Editing a minibinder against a Streptococcus HTH tetR-type domain-containing protein

Target, the Streptococcus HTH tetR-type domain-containing protein: MTKDRQIKKTKTAIYSAFIALLQKKEYSKITVRDMITLANVGRSTFYAHYESKEMLLKELCEELFHHLFRQKRNVTFEDYLVHILKHFEQNKDSIATLLLSNDPYFLLRFKNELEHDVYPNLRCKYIDKTTIPEVFLKQFVLSSFIETLKWWLHQRQRMSANELLKYYLELIK

Starting binder, the first incumbent: DEELEEVAKKVSKFFSKLLDDDNGENYRERREEFVKELSDELSPEALNRLESILSVLAFIFFPP

Here is the predicted structure of the unmutated complex.
């Protein structure tokens, strides 16, 4: 077994425990002891990988958002966005709770990813507005997308991700 | 929560074995088998929790 493979196994145990705990209680109430107990790893092993639970969240977000927001060559931009929406829907009781509770770090990272990986294509391909200052338009689109997603995740009877995106694109056109 | 611990442990063991056997090359097929085997053992709620954890971990460690 290589050192890299053992590191991946330890990280998957810790992440698995963390995601499972998010399904049960608020992020603010999750402790390192909760995670190491559920993951069956030693406290020293946890701290060898993460300085704190906040660093764990930071690294999880970096890994998750890197792959979630990566544009793929053979996928339309609309299908790419639907994939992002579906990921939050599938994880509405775990990862998405960080969004719904307005965790400051999670929101900052999510907004940065939308600004860099999503907004340029929205602006170029789907928005026909020419008289609105760009700083204002960008802020409105980023904020409204986030709030639309949060609203959608709270619905008991949700329209599909495709329908949500269709209506949102109609609104910002 | 006894069912939560069971789910987290099962997912952790699945990924550990997956990494040992073929470094994740057959993740999709083995995931399907893993979920199918557990569908009769776990409640629908526990199965949904398991699939949620699988989706995040696979996305991070075995991206498409």
């Amino acid at each position: 077994m290589t050192k890299d493979r053992q590191i991946k196994k330890t990280k998957t145990a810790i992440y698995s425990a963390f995601i499972a705990l998010l399904q049960k209680k608020e992020y603010s109430k999750i402790t390192v002891r909760d995670m190491i107990t559920l993951a069956n790893v030693g406290r020293s092993t946890f701290y060898a990988h993460y300085e704190s639970k906040e660093m764990l969240l930071k690294e999880l977000c970096e890994e998750l958002f890197h792959h979630l927001f990566r544009q793929k060559r053979n996928v339309t931009f609309e299908d790419y966005l639907v994939h992002i929406l579906k990921h939050f829907e599938q994880n509405k009781d775990s990862i998405a709770t960080l969004l719904l509770s307005n965790d400051p770090y999670f929101l900052l990272r999510f907004k940065n990813e939308l600004e860099h990986d999503v907004y340029p294509n929205l602006r170029c391909k789907y928005i026909d507005k020419t008289t609105i200052p760009e700083v204002f338009l960008k802020q409105f689109v980023l904020s409204s997308f986030i709030e639309t997603l949060k609203w959608w995740l709270h619905q008991r009877q949700r329209m599909s991700a495709n329908e949500l995106l269709k209506y949102y694109l109609e609104l910002i056109k | 929560d006894e069912e939560l611990e069971e789910v987290a442990k099962k997912v952790s063991k699945f990924f550990s074995k997956l990494l040992d056997d073929d470094n994740g090359e057959n993740y999709r097929e083995r995931r399907e088998e893993f979920v199918k085997e557990l569908s009769d053992e776990l409640s629908p709620e526990a199965l949904n929790r398991l699939e949620s954890i699988l989706s995040v971990l696979a996305f991070i460690f075995f991206p498409p």

Every structure and binding effect described here is a computed prediction, not a measurement.

Is p.Glu51Asp + p.Pro64Ala predicted to be deleterious to binding? Binder Glu51, in helix 3, grazes target Gln90, while the terminal Pro64 makes a backbone hydrogen bond to target Arg70.

Result: Yes, deleterious, so the incumbent stays. Asp51 has no lasting contact, and Ala64 bonds to target Lys72 instead. These small shifts do not clearly explain the loss.

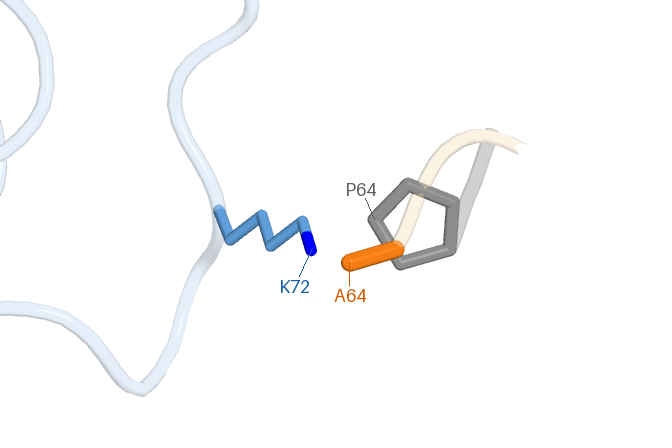
The binder's p.Pro64Ala near target Lys72, with the old side chain gray, the new one orange and target residues blue. The close-ups each come from a single predicted structure, whose polar contacts are dashed; a bond that most other predictions lack is treated as absent in the text.

If p.Val11Ile + p.Ser16Gln + p.Pro63Leu were made, would predicted binding suffer? In binder helix 1, Val11 brushes target Ser16 and the binder's own Ser16 meets target Lys9; in the tail, Pro63 rests against target His67.

Result: Yes, severely. The binder can no longer be placed reliably. Losing proline's rigidity may loosen the tail, but no edit can be singled out.

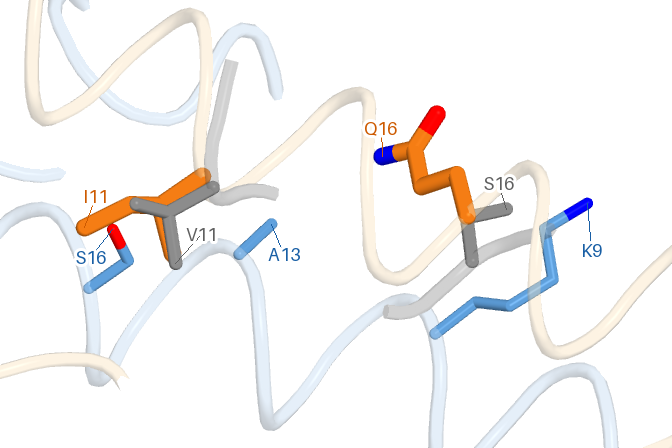
Edits p.Ser16Gln + p.Val11Ile with target Lys9, Ala13 and Ser16.

Is p.Asp20Tyr + p.Glu51Ser predicted to be affinity-enhancing, affinity-reducing or affinity-neutral? Binder Asp20, in helix 1, forms a salt bridge with target Lys9, and Glu51 grazes target Gln90.

Result: Strongly affinity-reducing. Tyr20 lies against target Arg5 with a backbone hydrogen bond, and Ser51 still just reaches target Gln90. The salt bridge disappears, as do contacts with target Lys9, Ser16 and Asn91 elsewhere. This basic patch probably favors an acidic partner.

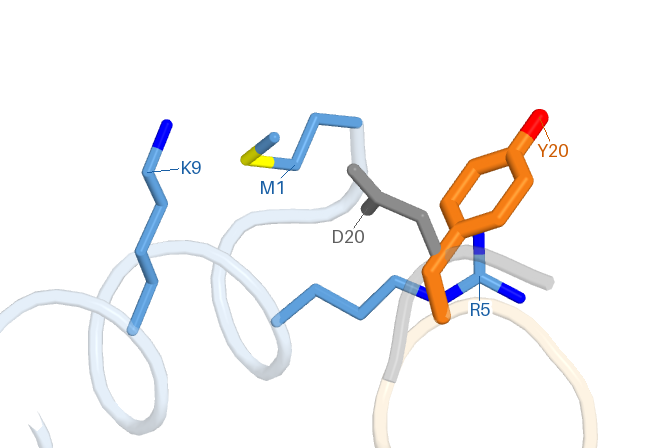
Edit p.Asp20Tyr with target Met1, Arg5 and Lys9.

How would you describe the predicted impact of p.Leu19Ala + p.Ser52Arg? Binder Leu19, in helix 1, leans on target Lys8 and Lys9; Ser52, in helix 3, hydrogen-bonds to target Asn91 and Ser94.

Result: Very negative, most likely. No dependable complex emerges. Alanine offers the lysines' hydrocarbon stems little surface, and arginine may be too long for serine's close-range bonds.

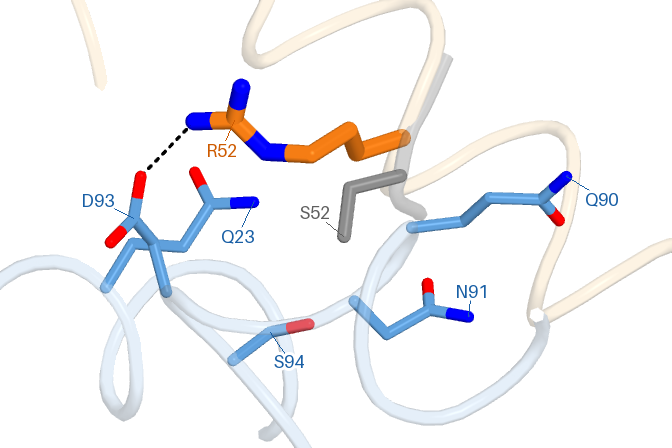
Edit p.Ser52Arg with target Gln23, Gln90, Asn91 and Ser94.

May I ask whether p.Asp20Tyr + p.Val56Gly weakens the binder's predicted hold? Binder Asp20 pairs with target Lys9, and Val56, in helix 3, nestles against target Ile19 and Ile95.

Result: Yes, the hold is greatly reduced, and the binder's position becomes uncertain. Besides the loss of Asp20's charge, glycine probably leaves a hydrophobic gap and destabilizes the helix.

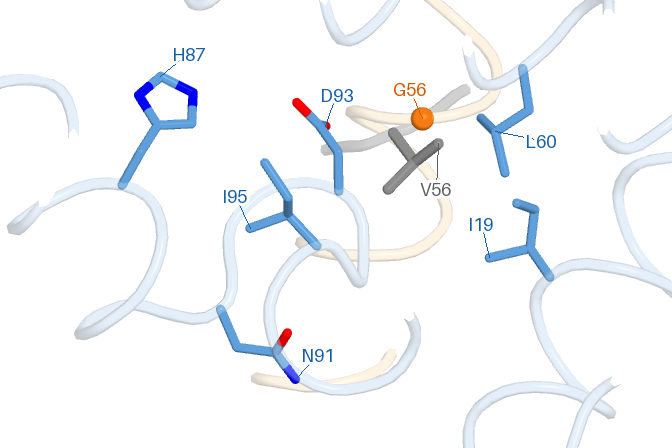
Edit p.Val56Gly with target Ile19, Asn91 and Ile95.

Is p.Phe15Glu + p.Phe59Tyr deleterious to modelled binding? Binder Phe15, in helix 1, covers target Thr12; Phe59, in helix 3, sits among target Leu64, His67, Leu68 and His83.

Result: Yes, highly deleterious, with no trustworthy bound arrangement. Both edits add polarity to nonpolar side chains, and burying a carboxylate or hydroxyl without a partner could be costly.

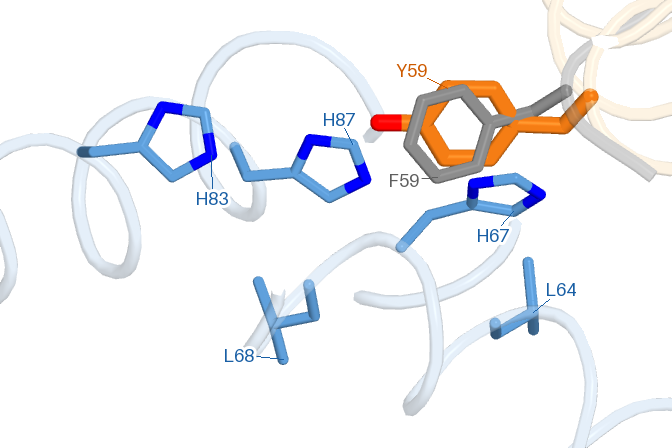
Edit p.Phe59Tyr with target Leu64, His67, Leu68 and His83.

Would predicted binding suffer with p.Asp20Ser + p.Arg49Asp + p.Leu57Asp? Binder Asp20 bridges to target Lys9. In helix 3, Arg49 lies along target Gln23 with a backbone hydrogen bond, and Leu57 contacts target Tyr15, Ser16 and Ile19.

Result: Yes, badly; the model finds no convincing placement. A charge at the largely hydrophobic site of binder position 57 is a plausible cause, though the other edits also disturb contacts.

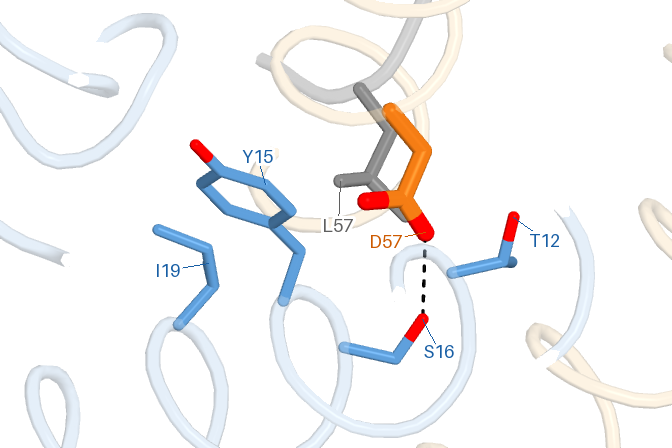
Edit p.Leu57Asp with target Thr12, Tyr15, Ser16 and Ile19.

Which predicted category fits p.Asp40Pro + p.Val56Ile + p.Phe59Met: enhancing, reducing or neutral? Binder Asp40, in helix 2, has no stable target contact. Val56 meets target Ile19 and Ile95, and Phe59 meets target Leu64, His67, Leu68 and His83.

Result: Affinity-enhancing, and this candidate becomes the incumbent, carrying all three edits forward. Ile56 adds contact with target Asn91, Met59 trades target His83 for His87, and binder Ile60 now reaches target Leu64. Pro40 stays off the interface. The larger isoleucine and flexible methionine may fill this hydrophobic surface better, though their contributions cannot be separated.

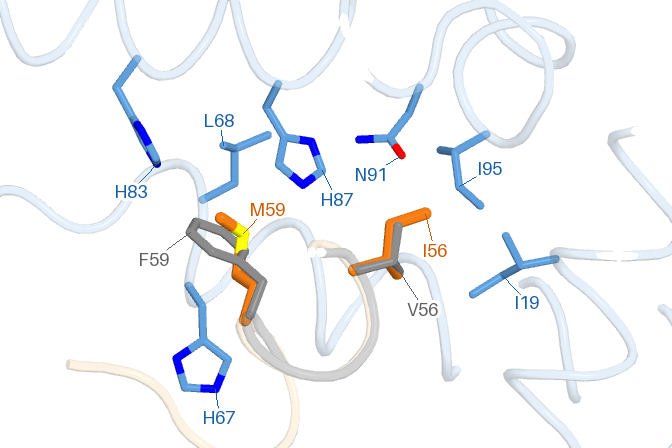
Edits p.Phe59Met + p.Val56Ile with target Ile19, His67, Leu68, His87, Asn91 and Ile95.

What impact on binding would you expect from p.Glu5Arg + p.Leu19Val? In binder helix 1, Glu5 touches target Leu38, and Leu19 now spans target Arg5, Lys8 and Lys9.

Result: Strongly negative, most likely. Both new residues keep those partners, and Val19 adds a backbone hydrogen bond to target Arg5. Despite other gains, binder Phe15, Met59 and Ile60 lose target Thr12, Leu68 and Leu64, respectively. Valine, shorter and less suited to helices, may shift the binder's seating.

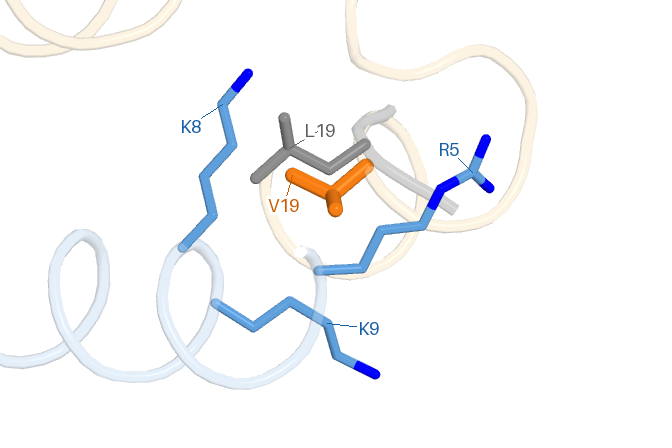
Edit p.Leu19Val with target Arg5, Lys8 and Lys9.

Does p.Leu4Ala + p.Phe15Met + p.Pro64Gln, if I may ask, loosen the modelled grip? Binder Leu4, in helix 1, contacts target Ala20 and Lys24, Phe15 covers target Thr12, and Pro64 now only skims target Lys72.

Result: No, the grip is about the same, and the incumbent stays. Ala4 retains only target Lys24, while Met15 and Gln64 keep their predecessors' contacts. Nonpolar bulk at binder position 15 apparently need not be aromatic.

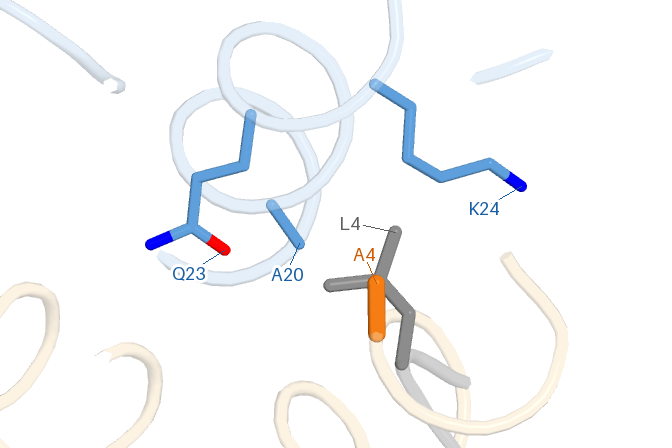
Edit p.Leu4Ala with target Ala20, Gln23 and Lys24.

Is p.Leu4Arg + p.Glu5Gly + p.Ile53Met expected to be deleterious? Binder Leu4 meets target Ala20 and Lys24, and Glu5 meets target Leu38. Ile53, in helix 3, lies across target Ser16, Ile19 and Ala20.

Result: Yes, deleterious. Met53 preserves its partners, but Arg4 and Gly5 make only glancing contact, and binder Ala8 loses its backbone hydrogen bond to target Ser16. Glycine may fray helix 1, and arginine brings a like charge near target Lys24.

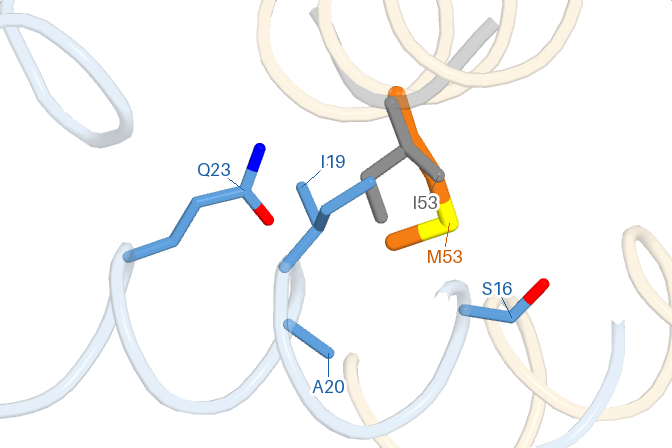
Edit p.Ile53Met with target Ser16, Ile19, Ala20 and Gln23.

If p.Ala8Gly + p.Ile60Asp were introduced, would computed binding suffer? Binder Ala8, in helix 1, touches target Leu38 and bonds through its backbone to target Ser16. Ile60, in helix 3, contacts target Tyr15, Glu63 and Leu64.

Result: Yes, greatly, and no reliable binding mode remains. Aspartate would remove hydrophobic contact and could repel target Glu63, while glycine may weaken the helix.

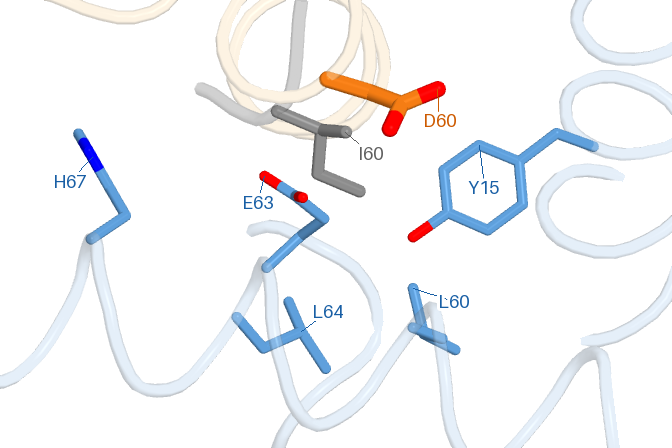
Edit p.Ile60Asp with target Tyr15, Glu63 and Leu64.

Would you classify p.Glu51Asp + p.Ser55Ala as enhancing, reducing or neutral for predicted affinity? In binder helix 3, Glu51 grazes target Gln90, and Ser55 lightly touches target His87, Gln90 and Asn91.

Result: Sharply affinity-reducing, with the docking left unresolved. Such light contacts hardly explain this, although binder Ser55 hydrogen-bonds to target Asn91 in the starting design, which alanine's side chain cannot do.

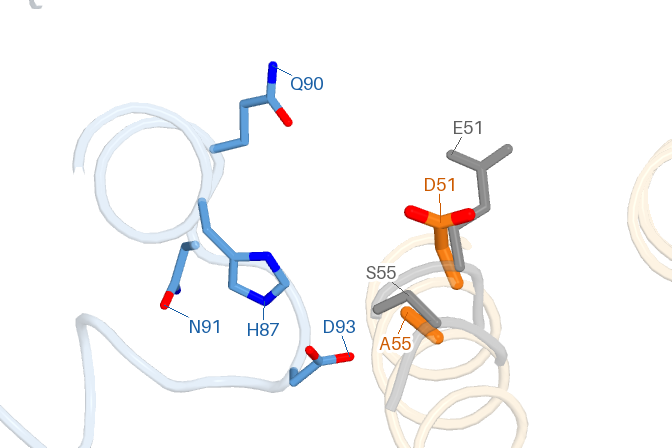
Edits p.Ser55Ala + p.Glu51Asp with target His87, Gln90 and Asn91.

How would you describe the modelled effect of p.Ser12Gln + p.Ile53Thr + p.Phe61His? Binder Ser12, in helix 1, faces target Ala13. In helix 3, Ile53 covers target Ser16, Ile19 and Ala20, and Phe61 lies against target Lys8, Lys11, Thr12 and Tyr15.

Result: Very negative, most likely. The model cannot settle on a complex. Threonine and histidine offer less hydrophobic surface, and glutamine may crowd target Ala13.

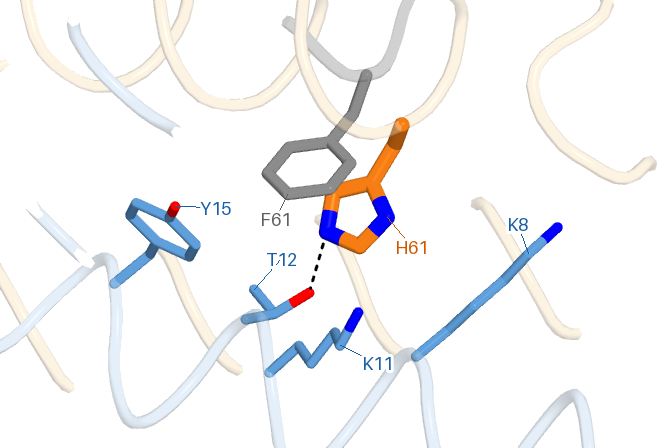
Edit p.Phe61His with target Lys8, Lys11, Thr12 and Tyr15.

Might I ask whether p.Arg49His + p.Ile53His + p.Met59Ser reduces the predicted hold? Binder Arg49 engages target Gln23, Ile53 covers target Ser16, Ile19 and Ala20, and Met59 sits among target Leu64, His67, Leu68 and His87.

Result: Yes, it is much reduced. His49, His53 and Ser59 hydrogen-bond to target Gln23, Ser16 and His67, respectively. However, Ser59 abandons both leucines, and binder Leu4 loses target Ala20 and Lys24. The hydrogen bonds seemingly cannot repay the lost hydrophobic packing.

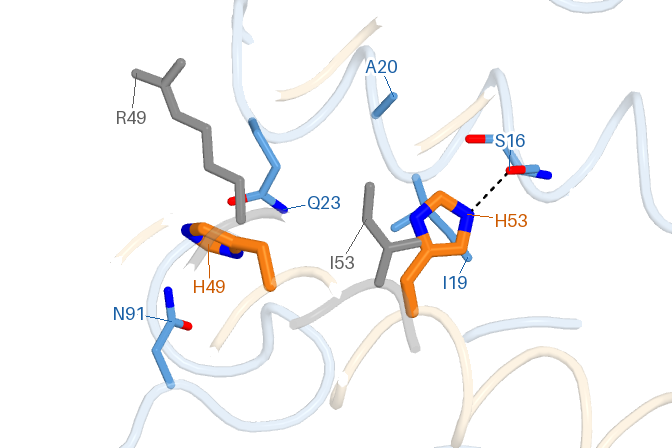
Edits p.Ile53His + p.Arg49His with target Ser16, Ile19, Ala20 and Gln23.

Is p.Ser16Phe + p.Leu19Phe deleterious to predicted binding? Binder Ser16 touches target Lys9, and Leu19 spans target Arg5, Lys8 and Lys9.

Result: No, it is advantageous, and both edits join the new incumbent. Phe16 contacts target Lys9 and Thr12, while Phe19 keeps the two lysines but not Arg5. Binder Asp1 loses a salt bridge to target Lys24. Broad rings probably suit the lysines' hydrocarbon stems, although neither edit is tested alone.

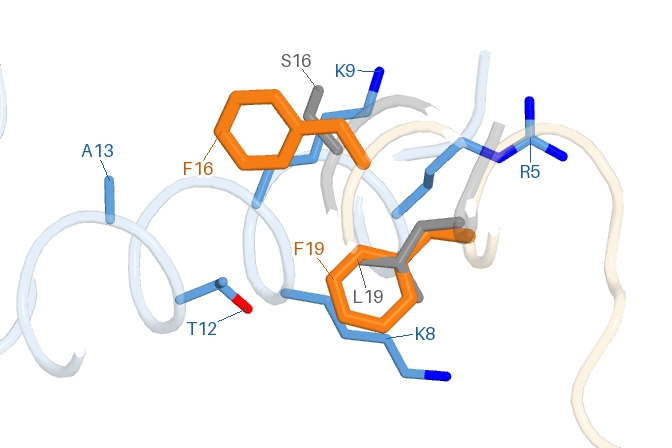
Edits p.Leu19Phe + p.Ser16Phe with target Arg5, Lys8, Lys9 and Thr12.

Would modelled binding suffer under p.Ser52Asn + p.Phe61Tyr + p.Pro64Gln? Binder Ser52 hydrogen-bonds to target Asn91 and Ser94, Phe61 contacts target Lys8, Thr12 and Tyr15, and Pro64 skims target Lys72.

Result: Yes, it would suffer. Asn52 loses both hydrogen bonds, Tyr61 gains one to target Thr12 but leaves Tyr15, and Gln64 remains peripheral. Since p.Pro64Gln also appears in a neutral candidate, the other two edits are likelier causes.

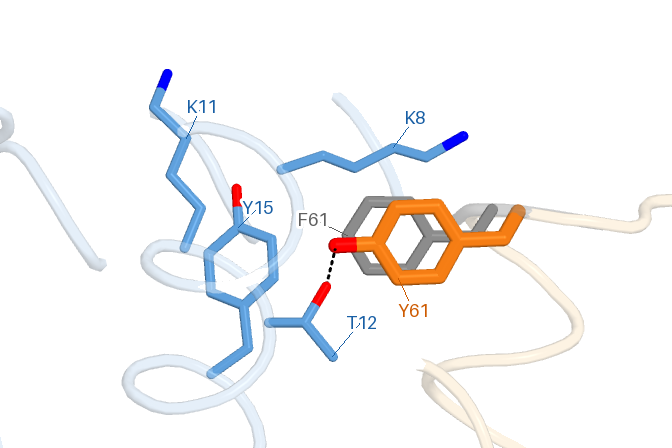
Edit p.Phe61Tyr with target Lys8, Lys11, Thr12 and Tyr15.

Is p.Glu51Asp + p.Ser55Lys + p.Leu57Gln computed to enhance affinity, reduce it or leave it alone? Binder Glu51 grazes target Gln90, Ser55 now hydrogen-bonds to target Asn91, and Leu57 contacts target Tyr15 and Ser16.

Result: Heavily affinity-reducing, with no credible placement. Lysine may be too long for serine's site, and glutamine too polar for leucine's. Every candidate containing p.Glu51Asp fares worse, but none isolates it.

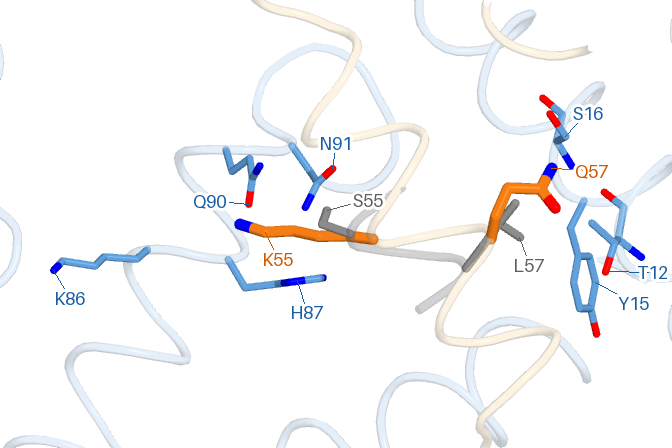
Edits p.Leu57Gln + p.Ser55Lys, laid onto the incumbent's pose, with target Tyr15, Ser16, His87 and Asn91.

The best design overall carries p.Ser16Phe + p.Leu19Phe + p.Asp40Pro + p.Val56Ile + p.Phe59Met. It is predicted to bind far better than the start, with a confidently modelled interface.

Final binder: DEELEEVAKKVSKFFFKLFDDDNGENYRERREEFVKELSPELSPEALNRLESILSILAMIFFPP

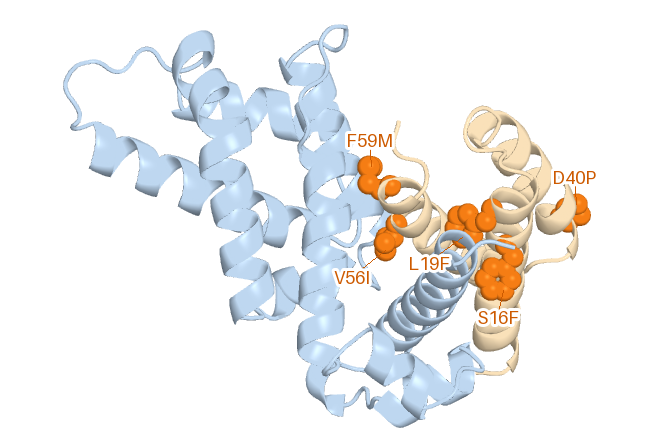
The whole final complex, with the target pale blue, the binder pale orange and side chains that differ from the start as orange spheres.

What, then, does this target want? The predictions favor a hydrophobic face on binder helix 3: Ile53, Ile56, Leu57, Met59, Ile60 and Phe61, together covering target Tyr15, Ile19, Leu64, Leu68 and Ile95. Beside it, they favor small hydroxyl side chains at binder positions 52 and 55 for target Asn91 and Ser94, with binder Arg49 against target Gln23.

On binder helix 1, they favor nonpolar bulk at position 15 over target Thr12, phenylalanines at 16 and 19 against the stems of target Lys8 and Lys9, and an acidic residue at 20 for target Arg5 and Lys9. Binder positions 4 and 64 appear more forgiving.

The predictions disfavor polar or charged replacements on the hydrophobic face, even those that add hydrogen bonds, along with glycine in the helices, smaller side chains at binder position 19 and loss of the charge at 20. Because the edits come in groups, each of these preferences remains an inference.